Interviewer: The target is the YtzH-like protein from Terribacillus.

Target sequence: MPLYEHYLPEDYELLTETLGTMHETCLKIIEMGTTADFEQQAALQIKLHTALTTLHALNHKKTQRVEIELAESIRRHMF

Starting binder: MSKETEKEILKIFEYEAKKLEKAGEKYPNDIGKFIEAFKEILKEFEEAQDKVIKRFESEEEKKSVNLLFAILLYLLPLLFMKILESM

Co-folded model of the target and the binder:
């Protein structure tokens, strides 16, 4: 389960939802592929980038939590 | 759509797909950096799409080029998610 190791358990539901949104957005881009409706296509591309930003933010939250826990551990052993 | 245009688009995709695979190899334990690399790759591909489509004035040619790009835009996130799940 390597993917979930990079995220906090409290965020697993949002993570799963975000990955599903990415997949659905990609399928919609294909459905719109013959229309040349560039305004709608641009909106879908923005939605995809928003989902990627969420994935990054949730991982950063995990990284920050680990850093805090390490600092707490060091303080306990020094003082 | 001409064969030359199709080959150009597929070469653009191959280039970006290879960059994505290399990013996965470069950041096997830092998915934050991998996600950022994919965002840049996707942006580059979207910019290439815009440049290629602008060459054509015919709506029929724009639609065929756009369809190929749409299919390839679907494949890049699939490759991304496949690599991400293995990290």
């Amino acid at each position: 389960m390597p993917l979930y190791e990079h995220y906090l358990p409290e965020d697993y539901e949002l993570l799963t939802e975000t990955l599903g949104t990415m997949h659905e957005t990609c399928l919609k881009i294909i459905e719109m592929g013959t229309t040349a409706d560039f305004e709608q296509q641009a909106a879908l591309q923005i939605k995809l980038h928003t989902a990627l930003t969420t994935l990054h933010a949730l991982n950063h939250k995990k990284t920050q939590r680990v850093e805090i826990e390490l600092a707490e551990s060091i303080r306990r052993h020094m003082f | 759509m001409s064969k030359e245009t199709e080959k150009e688009i597929l070469k653009i995709f191959e280039y970006e797909a290879k960059k994505l695979e290399k990013a996965g190899e470069k950041y096997p334990n830092d998915i934050g950096k991998f996600i950022e690399a994919f965002k840049e790759i996707l942006k580059e591909f979207e910019e290439a799409q815009d440049k290629v489509i602008k060459r054509f004035e015919s709506e029929e040619e724009k639609k065929s080029v756009n369809l190929l790009f749409a299919i390839l835009l679907y494949l890049l996130p699939l490759l991304f998610m496949k690599i991400l799940e293995s990290m």

Designer: All structures and binding effects here come from computation, not measurement.

Interviewer: The first mutant is K39M. The binder's lysine lies against target L52 and hydrogen-bonds to T53. What happens?

Designer: Predicted affinity increases, so M39 is carried forward. Methionine keeps the L52 contact without the hydrogen bond. An uncharged, greasy side chain probably suits that leucine better.

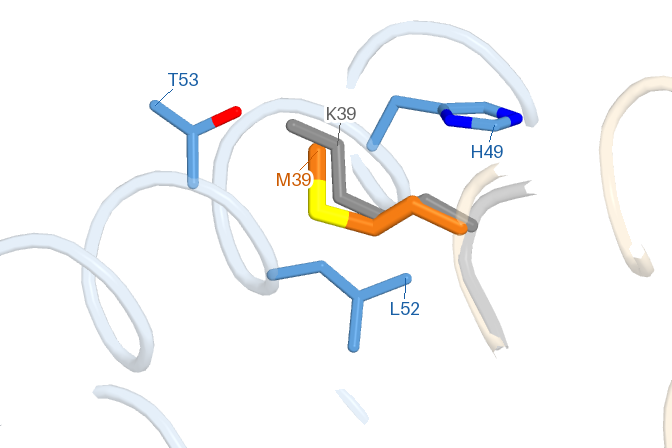
K39M near target H49, L52 and T53, with the old side chain gray, the new one orange and target residues blue. Each close-up shows one of several predicted models, with close polar atoms joined by dashes; the text goes by what most predictions agree on, which may be fewer bonds.

Interviewer: What about I31Y+G32Y+E36H? I31 touches target H6, Y7 and N59, G32 grazes H56 and N59, and E36 hydrogen-bonds to H56.

Designer: Predicted binding is weaker than for the best design so far. Y31 trades target N59 for L3. Y32 meets target H56 and H60, with backbone hydrogen bonds to H56 and N59, while H36 hardly reaches H56. Crowding may contribute, but no single substitution can be blamed.

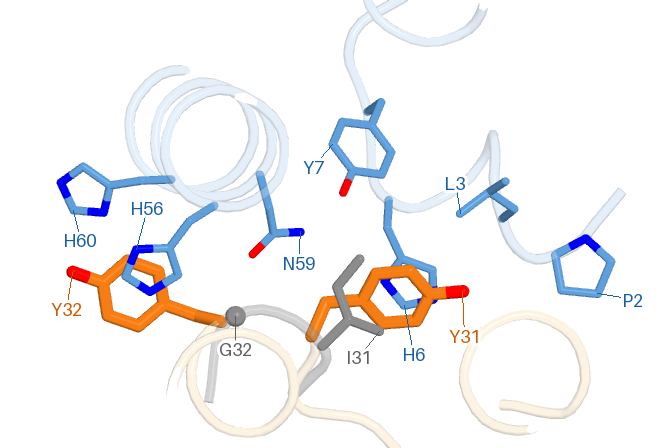
I31Y+G32Y beside target L3, H6, Y7, H56, N59 and H60.

Interviewer: And I31M alone, replacing that isoleucine against target H6, Y7 and N59?

Designer: Predicted affinity is about unchanged, and I31 stays. Methionine holds target H6 and N59 but not Y7, apparently an adequate hydrophobic substitute.

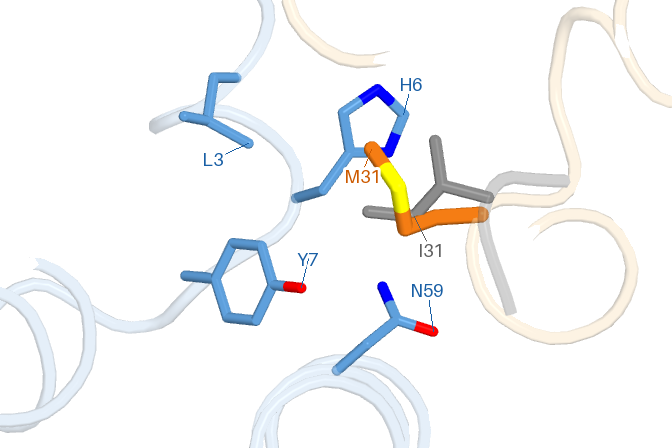
I31M among target L3, H6, Y7 and N59.

Interviewer: Take M39L+E46Q+Y74E. M39 touches target L52, E46 meets Q45 and hydrogen-bonds to H49, and Y74 covers H23, C26, L27 and I30.

Designer: This is a far poorer predicted binder. L39 retains target L52, but Q46 has no stable contact, and E74 touches only I29 and I30. Binder L42 also loses target L48 and H49. Putting a charge on a largely hydrophobic patch is plausibly costly, though the substitutions aren't separated.

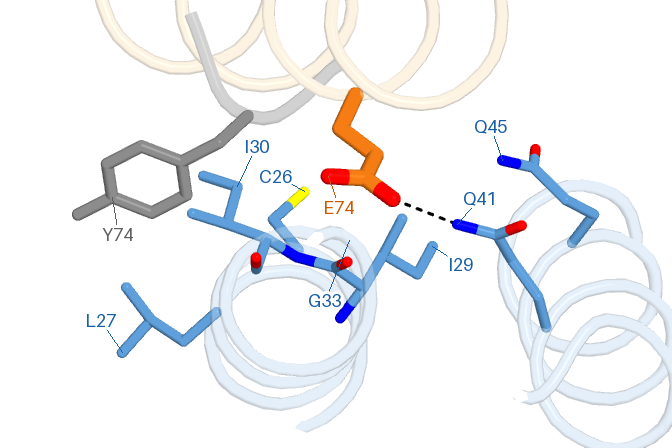
Y74E with target C26, L27, I29 and I30.

Interviewer: How does I35L+K63L+N66I fare? I35 touches target L55 and H56, and K63 touches A36. N66 meets target F38 and hydrogen-bonds to Q41 and the G33 backbone.

Designer: It is inferior by the score. Both leucines keep their predecessors' partners. I66 still touches target F38, but its side chain cannot hydrogen-bond, which may account for part of the decline.

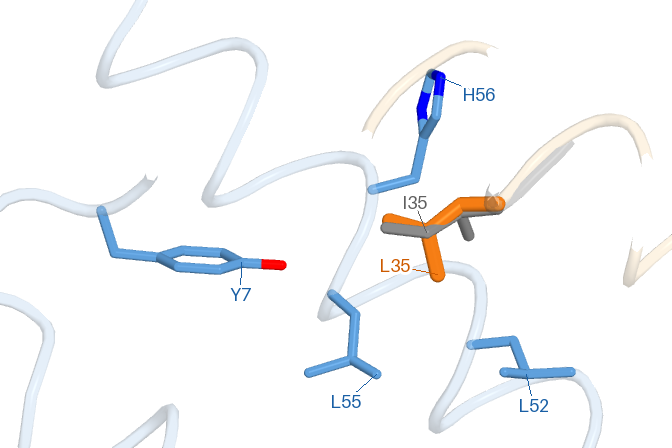
I35L near target Y7, L52, L55 and H56.

Interviewer: Suppose that asparagine, with its links to target G33, F38 and Q41, changes alone, as N66R?

Designer: Predicted binding holds level, so N66 remains. Arginine keeps target F38 and the Q41 hydrogen bond, suggesting that the lost bond to G33 is dispensable or compensated for.

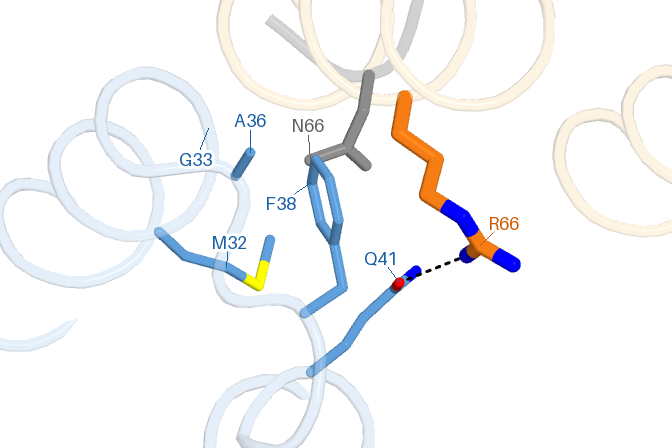
N66R beside target G33, A36, F38 and Q41.

Interviewer: What does I31G do at the site formed by target H6, Y7 and N59?

Designer: Predicted affinity decreases sharply. Glycine only brushes target H6 and N59. With no side chain it probably leaves a gap, and its flexibility may also loosen the binder's second helix.

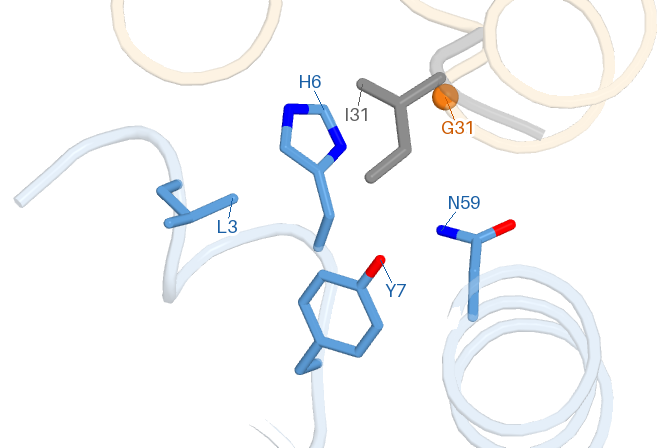
I31G among target L3, H6, Y7 and N59.

Interviewer: Consider I53H+L73F+F80W. I53 rests on target F38, L73 skims C26, I29, Q41 and Q45, and F80 sits against M22, L52 and L55.

Designer: The score hardly moves, and none is kept. H53 has no lasting contact, F73 leans on target Q45, and W80 holds M22 and L52 but loses L55. Gains and losses may cancel.

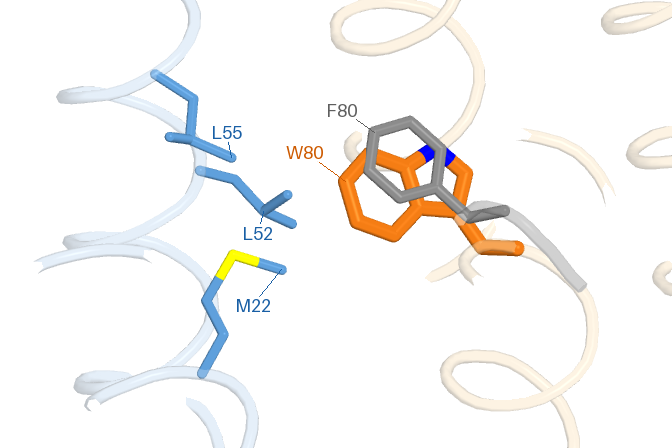
F80W against target M22, L52 and L55.

Interviewer: And L67G, where the leucine makes only glancing contact with target G33 and T34?

Designer: Predicted binding is much the same. Glycine still grazes target G33. The leucine presumably contributes little, so there is little to lose.

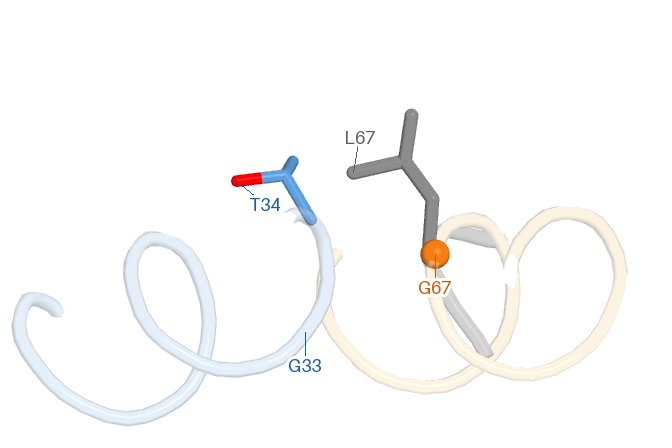
L67G beside target G33 and T34.

Interviewer: What about I53L, on its own against target F38?

Designer: It is an equivalent predicted binder. Leucine also rests on target F38, as expected for a similarly sized hydrophobe. Binder Q49 loses its hydrogen bond to target Q45 without evident cost.

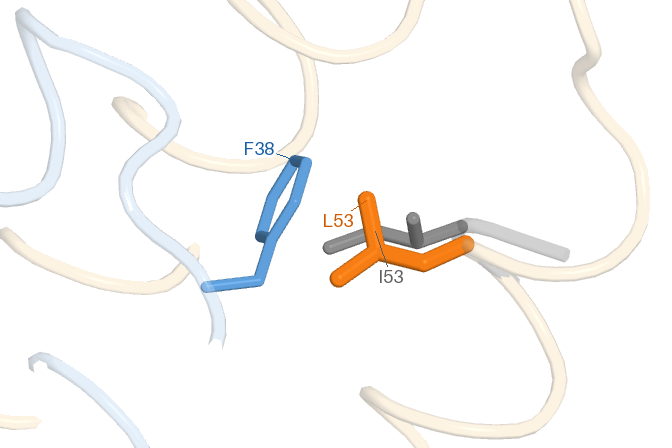
I53L next to target F38.

Interviewer: Now K18E+Q49K+Y74Q. K18 has no regular target partner, Q49 hydrogen-bonds to target Q45, and Y74 spans H23, C26, L27 and I30.

Designer: Predicted affinity decreases. Neither E18 nor K49 engages the target consistently. Q74 touches only target I29 and I30, and binder L42 again loses target L48 and H49. This echoes the mutant containing Y74E, pointing to the missing ring rather than charge alone, although neither isolates position 74.

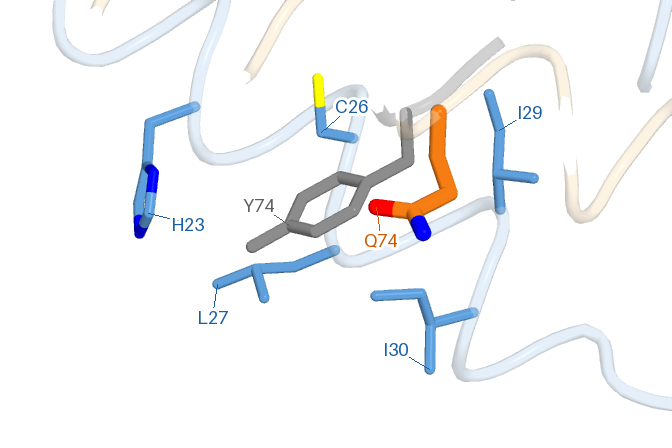
Y74Q with target H23, C26, L27, I29 and I30.

Interviewer: E36R reverses a charge. The glutamate lies against target H56 and hydrogen-bonds to it. What follows?

Designer: There is no real change in predicted affinity, and E36 stays. Arginine touches target H56 without the hydrogen bond, so a long side chain alongside that ring may be enough.

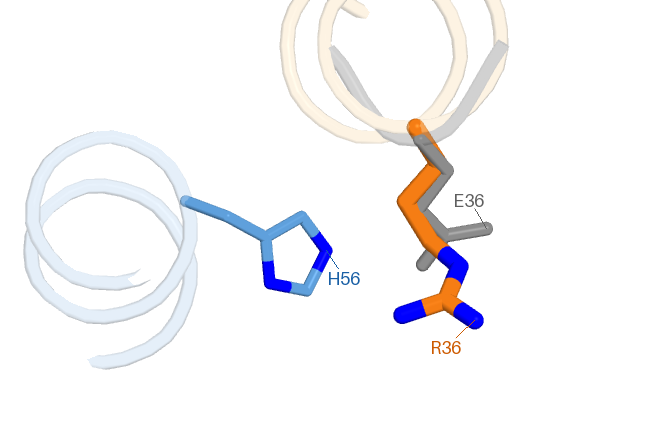
E36R beside target H56.

Interviewer: How about K26E+G32E+M39K? K26 has no settled target contact, G32 sits loosely by target H56 and N59, and M39 touches L52.

Designer: Predicted binding is much weaker. E26 remains unengaged, E32 hydrogen-bonds to target H56, and K39 touches L52. Restoring lysine probably undoes the earlier gain, but the contacts don't explain so large a drop.

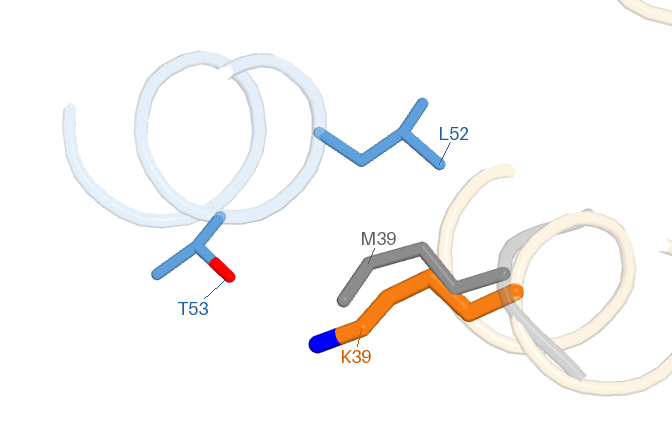
M39K near target L52 and T53.

Interviewer: And I31L, again at target H6, Y7 and N59?

Designer: By the score it ties with the best design so far, which stands. Leucine keeps the same partners. Together with the methionine and glycine results, this suggests that hydrophobic bulk matters more here than exact shape.

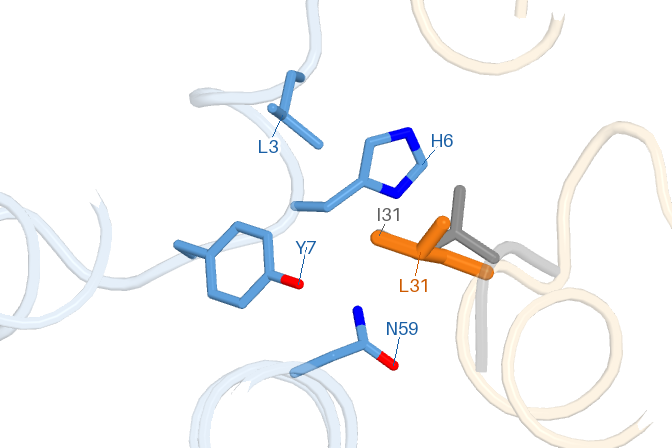
I31L among target L3, H6, Y7 and N59.

Interviewer: A70I enlarges an alanine that touches target I29. What is the result?

Designer: Predicted affinity stays about level, and A70 is retained. Isoleucine meets target Q41 instead, while binder Y74 picks up target I29 and binder E46 loses target Q45. The extra bulk seems merely to redistribute contacts.

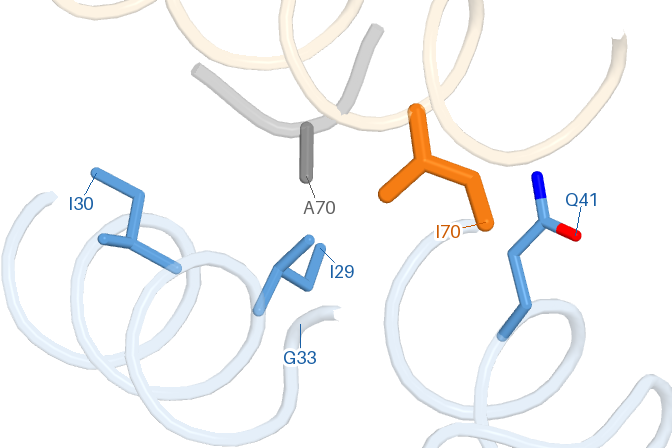
A70I near target I29, I30, G33 and Q41.

Interviewer: Take I35S+E46N+Q49Y. I35 touches target L55 and H56, E46 meets Q45 and hydrogen-bonds to H49, and Q49 hydrogen-bonds to Q45.

Designer: It is far inferior by the score. The binder cannot be placed reliably, so there are no new contacts to describe. Losing a hydrophobic anchor and polar links together could be responsible, but that is conjecture.

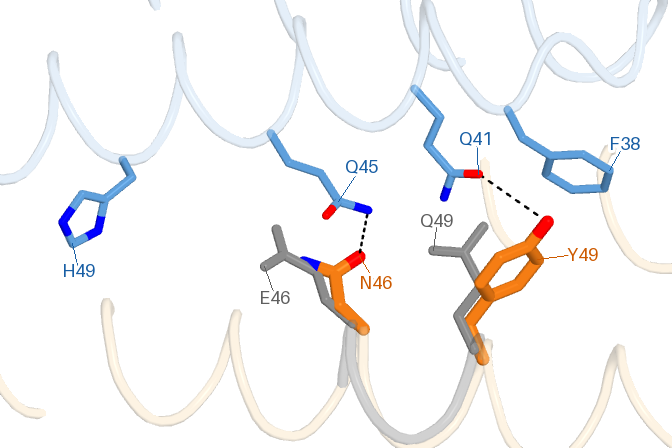
E46N+Q49Y with target F38, Q41, Q45 and H49.

Interviewer: What about I31M+N66R+P77Y? I31 touches target H6, Y7 and N59, N66 engages G33, F38 and Q41, and P77 touches C26.

Designer: Predicted affinity increases greatly, and all three are carried forward. M31 adds target L3, while R66 meets A36 and F38 and hydrogen-bonds to Q41. Y77 spreads across target M22, H23 and C26. Since I31M and N66R were each neutral alone, P77Y is the likeliest source: tyrosine covers more surface, and removing proline may steady the third helix. It is never tested alone, though, so the substitutions may cooperate.

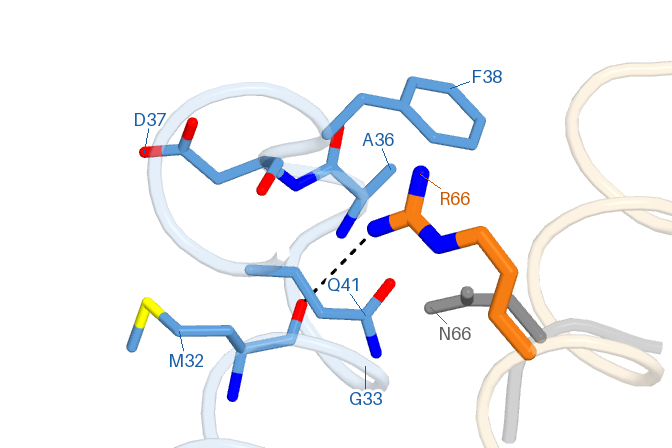
N66R beside target G33, A36, D37, F38 and Q41.

Interviewer: And E85D on that design, shortening a glutamate that only just reaches target L3?

Designer: Predicted binding is essentially unaltered, so E85 stays. Aspartate brushes target P2 and L3, probably too peripheral to matter.

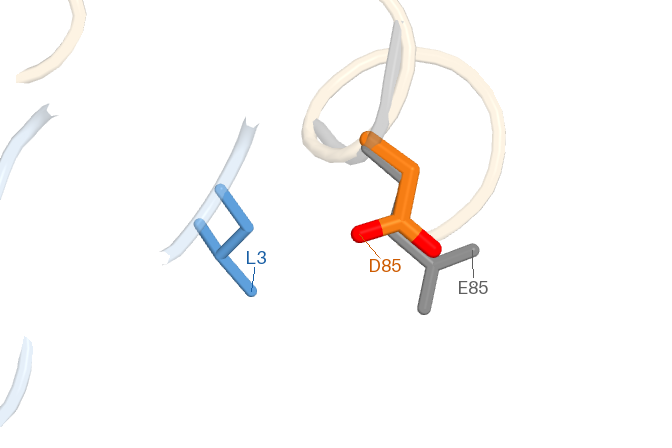
E85D near target L3.

Interviewer: Which design is best overall?

Designer: The one carrying I31M+K39M+N66R+P77Y. It is a far better predicted binder than the start, with a confidently modelled interface.

Final binder: MSKETEKEILKIFEYEAKKLEKAGEKYPNDMGKFIEAFMEILKEFEEAQDKVIKRFESEEEKKSVRLLFAILLYLLYLLFMKILESM

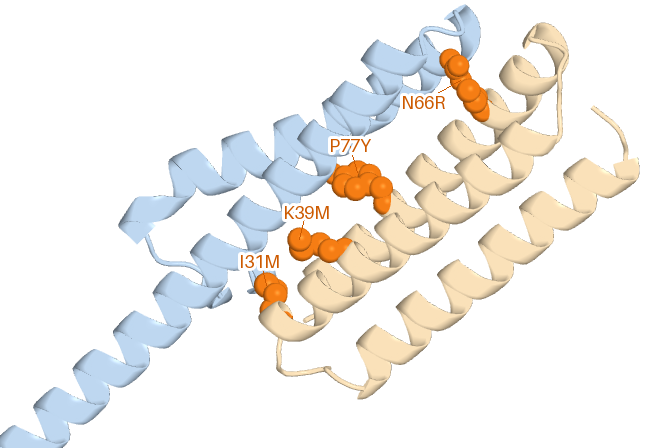
The final complex, with the target pale blue, the binder pale orange and side chains that differ from the start as orange spheres.

Interviewer: So what does this target want from a binder?

Designer: The predictions favor broad hydrophobic coverage from the binder's second and third helices. On the second, position 31 wants isoleucine, leucine or methionine against target H6, Y7 and N59. Position 39 prefers methionine to lysine beside target L52. Binder I35, F38 and L42 cover the target's stretch from L48 to H56, with binder E46 hydrogen-bonding to target H49.

On the third helix, the predictions favor tyrosines at 74 and 77 over target M22, H23, C26, L27 and I30, though that evidence comes from combined substitutions. Binder F80 bridges target M22, L52 and L55. At position 66, asparagine or arginine can hydrogen-bond to target Q41. Binder positions 36, 53, 67, 70 and 85 tolerate the single substitutions tried.

The predictions argue against glycine at 31 and lysine at 39 and, less directly, against glutamate or glutamine at 74, isoleucine at 66, or changing 35, 46 and 49 together.